# Nanobody mutants against the MPN domain of CV_3079

The target was the MPN domain of the UPF0758 protein CV_3079 from Chromobacterium violaceum.

Target sequence: ALSSPQQVRDYLRLSIGRREVETFVVIFLSAQNRLIEVEEVFKGTLTETRVYPREVLRRALRHNAAALIIAHNHPSGVSEPSSADRVLTDTLKRALELVDIRLLDHFVVTGGHAESFAERGWL

Starting nanobody, numbered sequentially rather than by an antibody scheme: QVQLVESGGGVVQTGDSLMLSCTVSGHTSSSAAFGWFRQTPRKQREFVAAILVEYDLPIYGNSVKGRFTVSRDNAKNMVYLRMNSLKPEDTAVYFCAVLDEYTPGVGRPSSYYYWGQGTQVTVSS

In silico complex, binder last:
């Protein structure tokens, strides 16, 4: 069902794009880029990002994932990634490489848009 | 320079537990991971377990999941491998290694430059 970049964008916009609280989602993929699972790793009032890398790694290993797509929404309605979003993404990419897991993309979503790190050359 | 010395090996019976220790000396504050590998004659080194330093997160090879536990004591510069429910198939020389850089694949022996001399574990039937 998530077989193209546009299908991923549409899914993410519809699932978290209009939420009023920040929600961080991970899409876990097999070595053949087939969907294993989608999990909301964090939802609610923001706490600091120190939870994301360890928890994402733990879940990816539990699912025996070979690749990930990550996403989160901006309740503000502004899809431009923040500097914190970029730091988190770089940190997670490096950590995932230690365990041979590819980070394929990071989407920042709103109700009307899904901005891709990969299309910007940041991944 | 980083040096690693394993200890705690020996001869035990099927079903027993054993704890291996690895003393790590030299500059380790930037290390990405510590790994445990094992080798039998005429076979390549097999990944057993690793612990990611920054995240304090253990990683296990499939053959040891649920039976072995890797941990560290940073104050003592020690890495441990607790081995429970030992089987004859666990008989091997066990090596400790350190990964100094964020290099892909903590389960790959080729990612590690610094190795201990190894300690023999023998599990009798």
């Amino acid at each position: 069902a998530l077989s193209s970049p546009q299908q991923v964008r549409d899914y993410l916009r519809l699932s978290i794009g209009r939420r009023e609280v920040e929600t961080f989602v991970v899409i876990f993929l097999s070595a053949q880029n087939r969907l294993i699972e989608v999990e909301e790793v964090f939802k609610g009032t923001l706490t600091e990002t120190r939870v994301y890398p360890r928890e994402v790694l733990r879940r990816a290993l539990r699912h025996n994932a070979a690749a990930l797509i990550i996403a989160h929404n901006h309740p503000s309605g502004v899809s431009e990634p923040s500097s914190a979003d970029r730091v988190l993404t770089d940190t997670l990419k490096r950590a995932l490489e230690l365990v041979d897991i590819r980070l394929l993309d990071h989407f920042v979503v709103t109700g009307g848009h899904a901005e891709s790190f990969a299309e910007r050359g940041w991944l | 320079q980083v040096q690693l010395v394993e200890s705690g090996g020996g001869v035990v019976q099927t079903g027993d537990s054993l704890m291996l220790s690895c003393t790590v000396s030299g500059h380790t504050s930037s290390s990405a991971a510590f790994g445990w590998f094992r080798q039998t004659p005429r076979k390549q080194r097999e990944f057993v377990a690793a612990i990611l330093v920054e995240y304090d997160l253990p990683i296990y090879g499939n053959s040891v999941k649920g039976r072995f536990t890797v941990s560290r004591d940073n104050a003592k510069n020690m890495v441990y491998l607790r081995m429970n429910s030992l089987k004859p198939e666990d008989t091997a020389v066990y090596f400790c290694a350190v990964l100094d850089e964020y290099t892909p694949g903590v389960g790959r022996p080729s990612s590690y430059y610094y190795w201990g001399q190894g300690t023999q574990v023998t599990v009798s039937s």

All structures and changes in binding described here were computed, and none was measured.

## Mutant 1

Y55R/T103E ranked far lower than the starting design, which was retained. Binder Tyr55 in CDR2 had rested against target Pro53, Arg54, Leu57 and Ala95, with a backbone hydrogen bond to Arg54, while Thr103 in CDR3 had only grazed target Leu98. The mutant could not be placed reliably on the target. Trading an aromatic ring for a positive charge beside target Arg54 was a plausible cause, although Glu103 may have contributed.

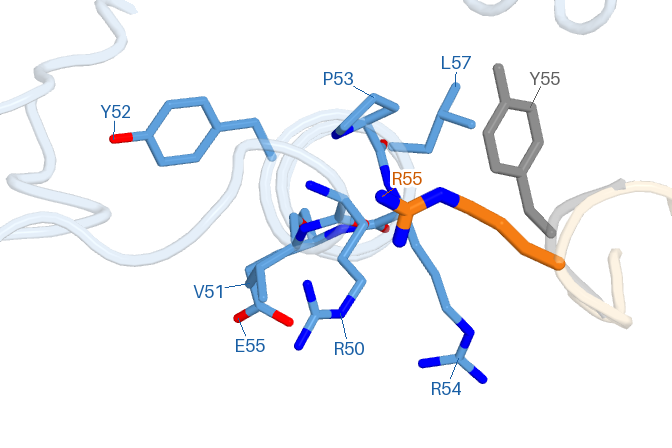
Y55R laid onto the earlier design's pose near target Pro53, Arg54 and Leu57, with the old side chain gray, the new one orange and target residues blue. Here and below, any dashes link polar atoms that lie close in one sampled model; a bond that most other predictions lack is treated as absent in the text.

## Mutant 2

A32V/L52A had a much lower predicted affinity than the starting design and was dropped. Binder Ala32 in CDR1 had made no persistent contact, and Leu52 in CDR2 had just brushed target Leu57, Leu98 and Val99. No dependable pose emerged, which such light contacts did not readily explain. Leu52 may have supported its loop or helped shield the hydrophobic patch.

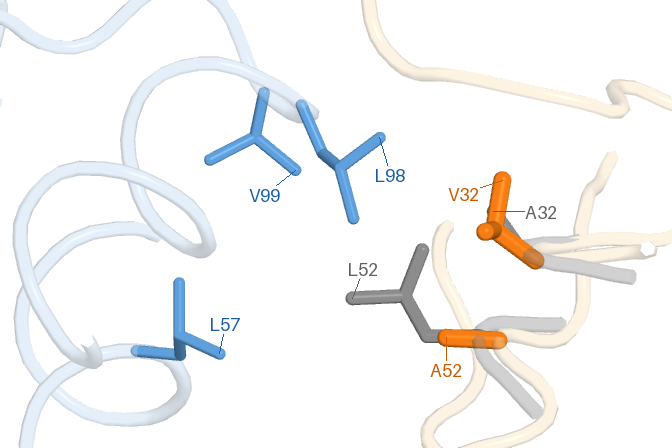
L52A and A32V laid onto the earlier design's pose, with target Leu57, Leu98 and Val99.

## Mutant 3

F34I/T103V/G107R ranked higher than the start and became the best design so far. In CDR3, Gly107 had lacked a lasting contact, whereas Arg107 hydrogen-bonded to the backbone of target Val99. Neighboring binder Val106 also gained packing against Val99. Ile34 stayed clear of the target, and Val103 skimmed target Leu98 as threonine had. A long hydrogen-bond donor near the end of the target helix offered the clearest explanation, but the mutations were not separated.

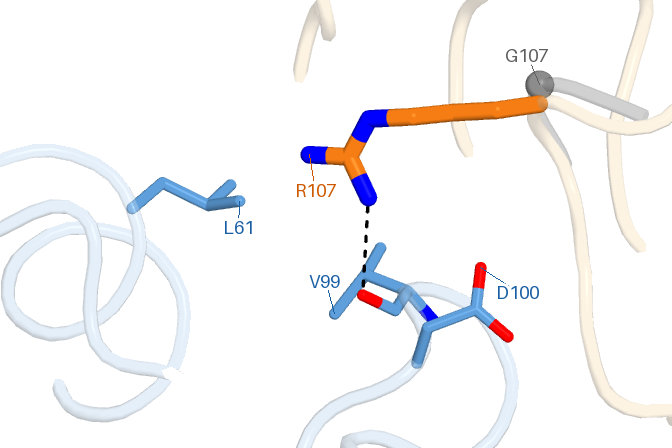
G107R with target Leu61, Val99 and Asp100.

## Mutant 4

A32I/I59L was computed to be favorable relative to mutant 3 and replaced it as the best design so far. Binder Ala32 had by then come to graze target Leu98, and the longer Ile32 packed against it. Leu59 in CDR2 met target Leu61 and Val99 just as isoleucine had, while binder Val106 lost its contact with Val99. Fuller hydrophobic coverage of Leu98 was the likeliest source of the gain.

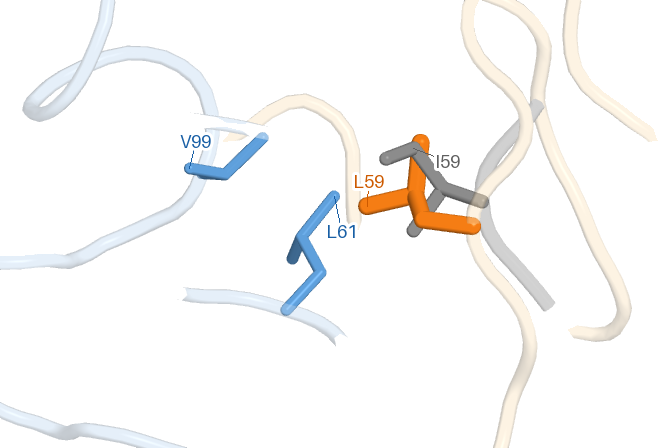
I59L with target Leu61 and Val99.

## Mutant 5

For Y102P/G105F, the predicted effect was negative, and mutant 4 was kept. Binder Tyr102 had lain against target Arg94 and Leu98, but proline held no contact. Gly105 had made backbone-to-backbone hydrogen bonds with target Glu97 and Leu98, whereas Phe105 only brushed those residues and Asp100. The lost ring could have mattered, as could a bulky side chain where glycine had let the backbones approach closely.

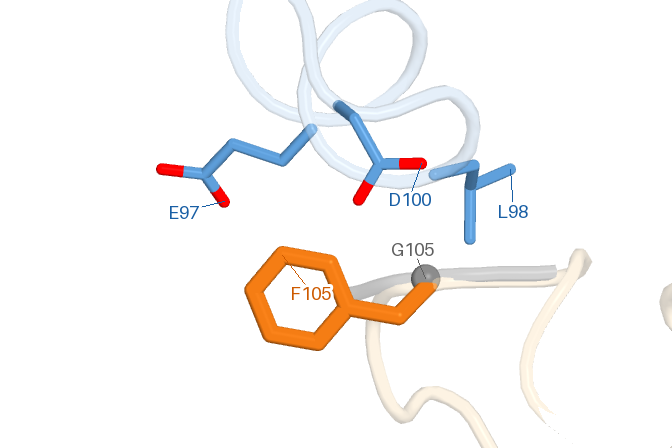
G105F with target Glu97, Leu98 and Asp100.

## Mutant 6

I32K/L59W/V106I ranked far below mutant 4 and was discarded. Lys32 gave up the packing of Ile32 against target Leu98, consistent with a charged side chain being ill suited to that hydrophobic spot. Trp59 still met target Leu61 and Val99, and Ile106 preserved valine's packing and backbone hydrogen bond with Leu98. Binder Arg107, however, lost its bond to the Val99 backbone, so the larger side chains may have disturbed the fit nearby.

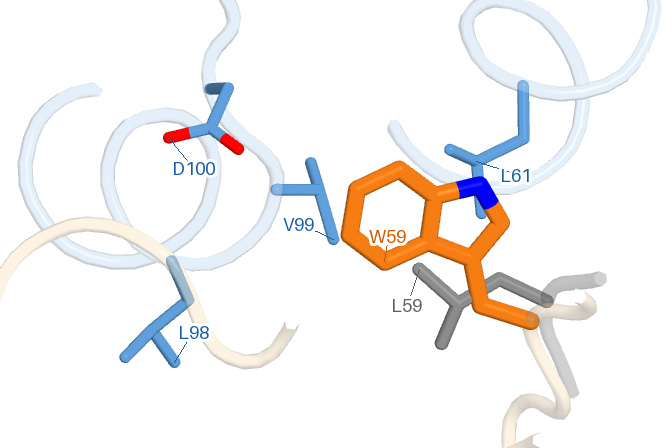
L59W with target Leu61, Leu98, Val99 and Asp100.

## Mutant 7

Predicted affinity was far lower for Y102P/R107V/Y112N than for mutant 4, which remained the best design so far. Pro102 again forfeited the contacts with target Arg94 and Leu98. Binder Arg107 had been bonding to the target Val99 backbone and also forming a salt bridge with Asp100, and valine could do neither. Position 112 in CDR3 had no stable contact before or after. The nanobody adopted a different pose, plausibly because CDR3 had lost its anchors.

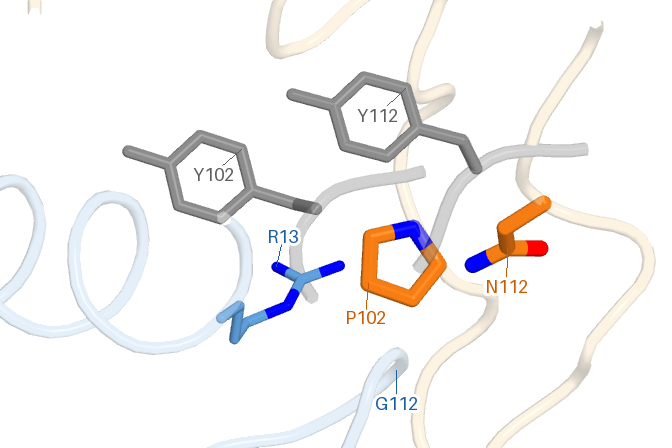
Y102P and Y112N, with the old binder laid onto the new pose and target Arg13 and Gly112 drawn.

## Mutant 8

I32V/Y102S was computed to be unfavorable against mutant 4 and was not kept. Val32 still packed against target Leu98, but Ser102 scarcely reached that residue and lost target Arg94. The contacts pointed to position 102, where a hydroxyl on a short side chain apparently could not replace the broad surface of tyrosine.

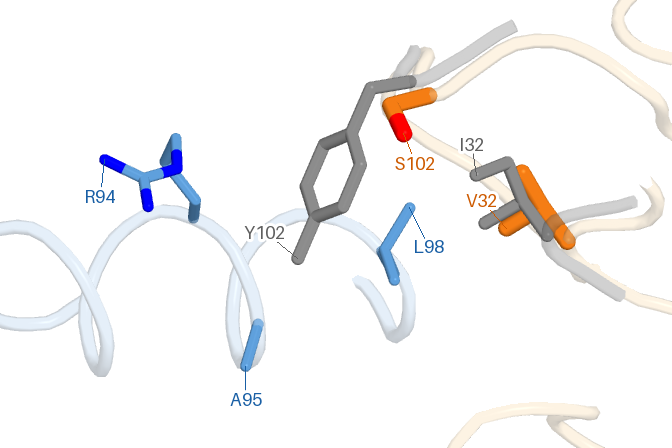
Y102S and I32V with target Arg94, Ala95 and Leu98.

## Mutant 9

Y55F/D56F had a strongly negative predicted effect, leaving mutant 4 in place. Phe55 reproduced tyrosine's contacts with target Pro53, Arg54, Leu57 and Ala95, including the backbone hydrogen bond. Binder Asp56 had also made a backbone hydrogen bond to Arg54, but Phe56 only grazed that residue. A small acidic side chain may have suited the loop's shape and the nearby positive charge better than a bulky ring.

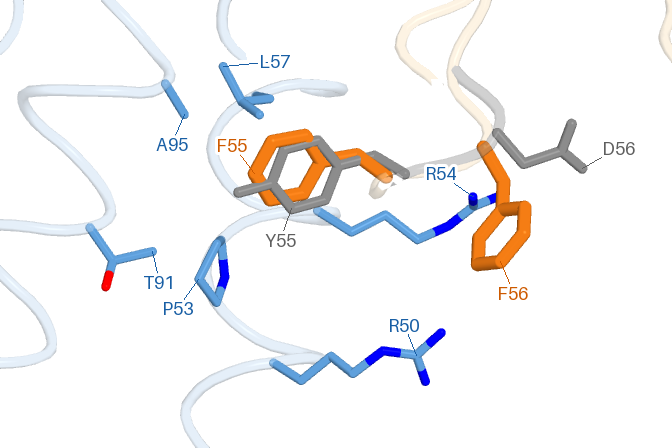
Y55F and D56F with target Pro53, Arg54, Leu57 and Ala95.

## Mutant 10

Y102I/R107Y ranked lower than mutant 4 and was set aside. Ile102 lost target Leu98 and made only glancing contact with Arg94. Tyr107 packed against target Val99, in place of arginine's hydrogen bond to that residue and salt bridge with Asp100. Binder Leu52, which had settled against Val99 in mutant 4, lost that contact, and Gly105 lost its backbone bond to target Glu97. The new packing apparently did not offset these losses.

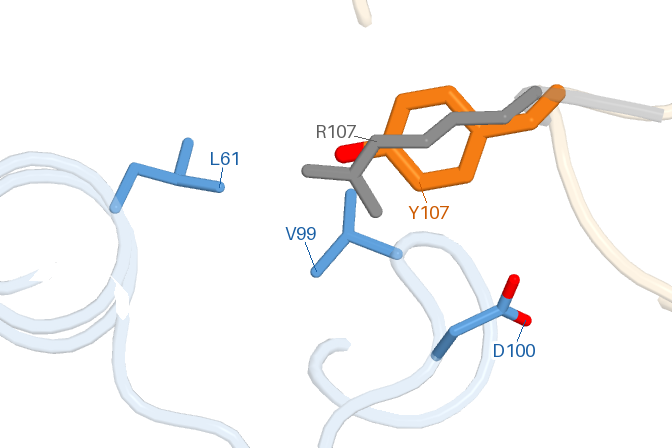
R107Y with target Leu61, Val99 and Asp100.

## Mutant 11

Y55F/L59I left predicted affinity essentially unchanged, so mutant 4 stayed the best design so far. Phe55 again matched tyrosine's contacts, and Ile59 met target Leu61 and Val99 as leucine had, though binder Leu52 slipped off Val99. The Tyr55 hydroxyl therefore seemed dispensable, which implicated D56F in mutant 9. Restoring Ile59 at no evident cost also supported Ile32 as the main contributor in mutant 4.

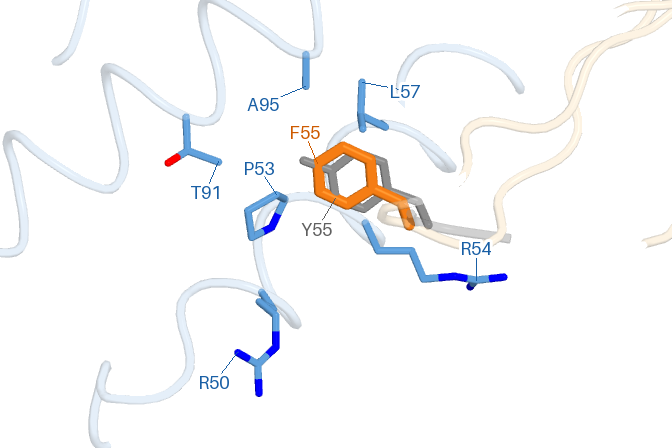
Y55F with target Pro53, Arg54, Leu57 and Ala95.

## Mutant 12

With I32V/Y102D, predicted affinity fell below that of mutant 4, and the pair was dropped. Val32 maintained the packing against target Leu98. Asp102 formed a salt bridge with target Arg94, but the ring's packing against Arg94 and Leu98 was gone, as was the backbone bond from binder Gly105 to target Glu97. Charge complementarity seemed a poor substitute for aromatic surface here.

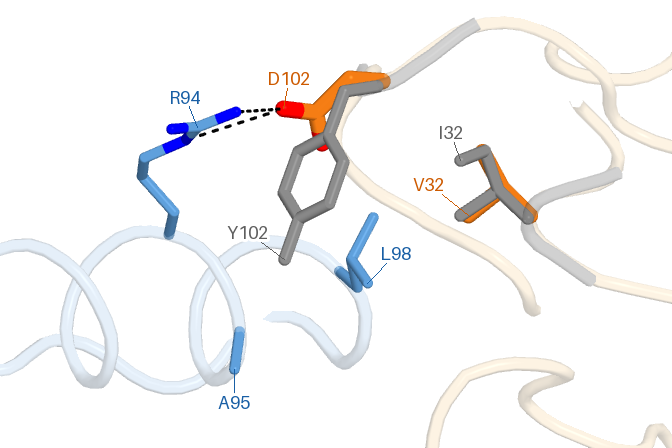
Y102D and I32V with target Arg94, Ala95 and Leu98.

## Mutant 13

Y55I/Y102F was computed to be highly unfavorable, and mutant 4 was retained. Ile55 kept target Pro53, Arg54 and Leu57 but lost Ala95 and the backbone hydrogen bond, while Phe102 packed as tyrosine had. Elsewhere, binder Leu52 moved from target Val99 to Leu98, and the backbone bond of Gly105 with Glu97 gave way to one with Asp100. Binder Glu54 gained a salt bridge with target Arg94, and Arg107 lost its own with Asp100. The shorter, branched Ile55 probably filled its site poorly, although Phe102 could not be cleared.

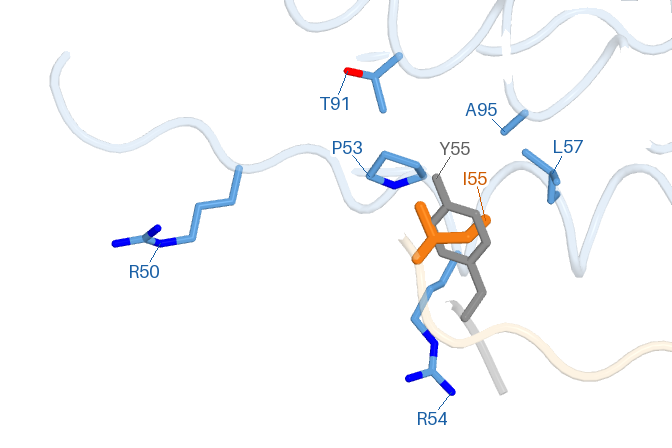
Y55I with target Pro53, Arg54, Leu57 and Ala95.

## Mutant 14

L99I/D100P ranked higher than mutant 4 and was carried forward as the best design so far. Neither of these binder CDR3 positions held a contact with the target, before or after. Nearby Tyr102, however, gained hydrogen bonds to target Glu97 and the backbone of Arg94. The benefit was presumably indirect: proline and a beta-branched residue restrict the backbone and may have positioned the loop better.

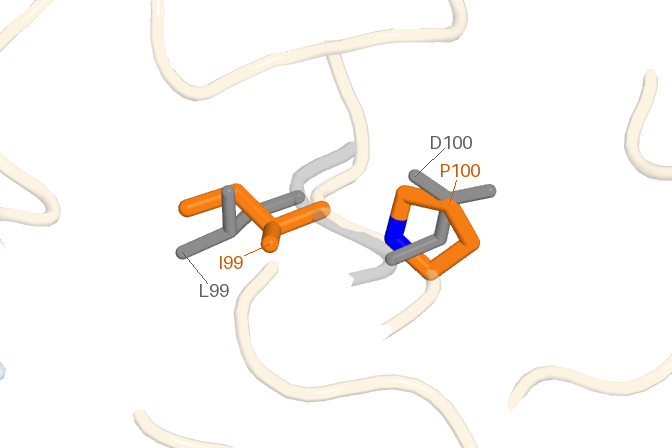
Binder L99I and D100P, with no target residue close enough to be drawn.

## Mutant 15

The predicted effect of L59Y/Y102V/G105D was large and negative, so mutant 14 stood. In that design, Leu59 had packed against target Val99, Tyr102 had engaged Arg94, Glu97 and Leu98, and Gly105 had bonded to the backbones of Glu97 and Leu98. The mutant gave no trustworthy pose. Valine lacked tyrosine's reach and hydroxyl, and Asp105 may have been repelled by target Glu97 and Asp100, but the causes could not be separated.

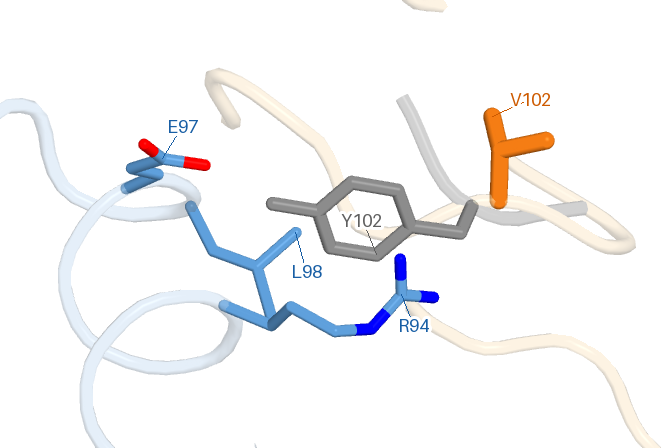
Y102V laid onto the earlier design's pose, with target Arg94, Glu97 and Leu98.

## Mutant 16

I32M/D56E/L57R ranked much lower than mutant 14 and was discarded. Binder Ile32 had covered target Leu98, Asp56 had hydrogen-bonded to Arg54, and binder Leu57 in CDR2 had nestled against target Leu57, Arg58 and Leu61. The mutant's placement was too uncertain to assign new contacts. Arg57 was the most suspect change, since it would have put a positive charge among leucines and beside another arginine.

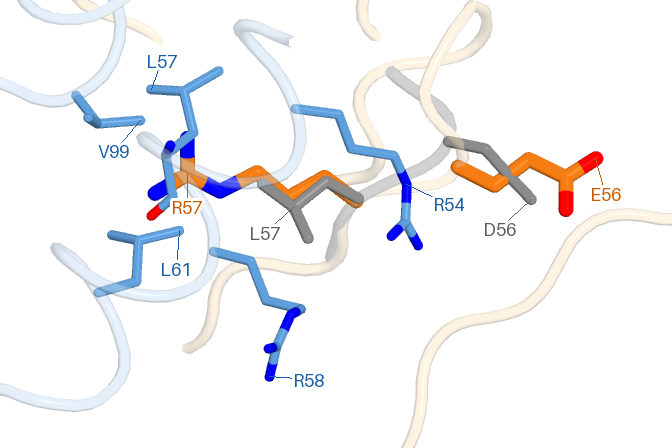
Binder L57R and D56E laid onto the earlier design's pose, with target Arg54, Leu57, Arg58 and Leu61.

## Mutant 17

Y102H/R107D lowered predicted affinity sharply relative to mutant 14 and was not adopted. The pose shifted. His102 packed against and hydrogen-bonded to target Ser4 instead of Arg94, Glu97 and Leu98. Asp107 left target Val99 and Asp100 for a salt bridge with Arg13 and packing against Leu14. Binder Leu52 and Pro104 also lost target Val99 and Glu97, respectively. Reversing the charge opposite Asp100 may have helped drive CDR3 from its site.

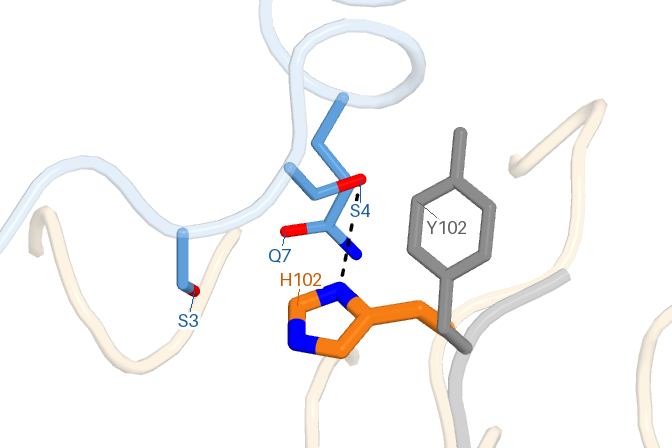
Y102H, with the old binder laid onto the new pose and target Ser3, Ser4 and Gln7 drawn.

## Mutant 18

D56E/L59W/Y102D was computed to be very unfavorable, and mutant 14 was kept. The mutations replaced binder residues that had contacted target Arg54, Val99 and the Arg94 to Leu98 stretch, respectively, and no reliable pose remained. Each had already appeared in a lower-ranking mutant. The loss of the Tyr102 ring and hydroxyl was a likely factor, possibly compounded by the larger side chains in CDR2.

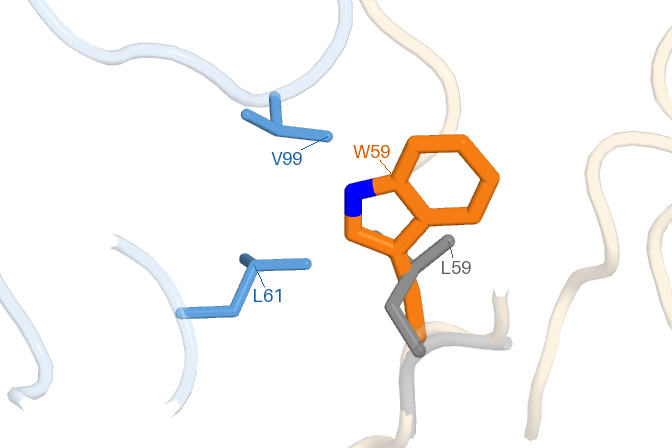
L59W laid onto the earlier design's pose, with target Leu61 and Val99.

## The overall best design

Mutant 14, carrying A32I/F34I/I59L/L99I/D100P/T103V/G107R, was the best overall. It ranked far higher than the start, and its interface was predicted with confidence.

Final sequence: QVQLVESGGGVVQTGDSLMLSCTVSGHTSSSIAIGWFRQTPRKQREFVAAILVEYDLPLYGNSVKGRFTVSRDNAKNMVYLRMNSLKPEDTAVYFCAVIPEYVPGVRRPSSYYYWGQGTQVTVSS

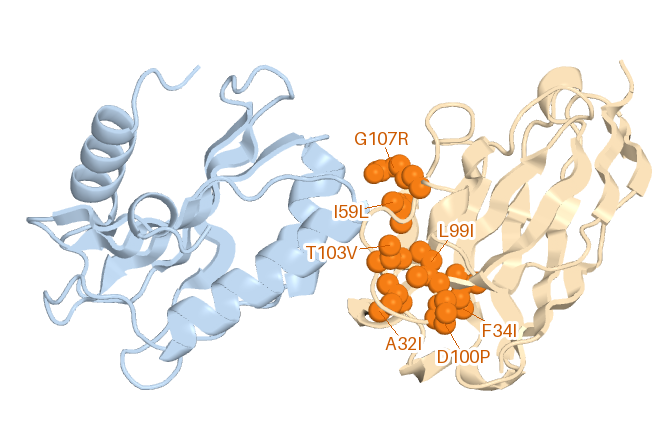
The whole final complex, with the target pale blue, the binder pale orange and side chains that differ from the start as orange spheres.

## What the predictions favored for this target

The predictions favored hydrophobic coverage of the target helices bearing Leu57, Leu61, Leu98 and Val99, bordered by polar contacts. In CDR2, this meant an aromatic ring at binder position 55, either tyrosine or phenylalanine, and Asp56 beside target Arg54. Aliphatic side chains suited binder positions 52, 57 and 59, as did isoleucine at position 32 in CDR1, against target Leu98.

In CDR3, the predictions favored Tyr102 across target Arg94, Glu97 and Leu98, with Pro104 against Glu97 and the backbones of Gly105 and Val106 bonded to the helix end. Arg107 and Arg108 complemented target Asp100, while binder Ile99 and Pro100 appeared to help through loop shape.

Mutants ranked lower when they put a charge at binder position 32, 55 or 57, a large aromatic at 56 or 59, or a side chain at 105. So did those that shortened Leu52 or replaced Tyr102 or Arg107. Because mutations always came in combination, these preferences were inferences, with the most repeated support for keeping Tyr102 and Arg107.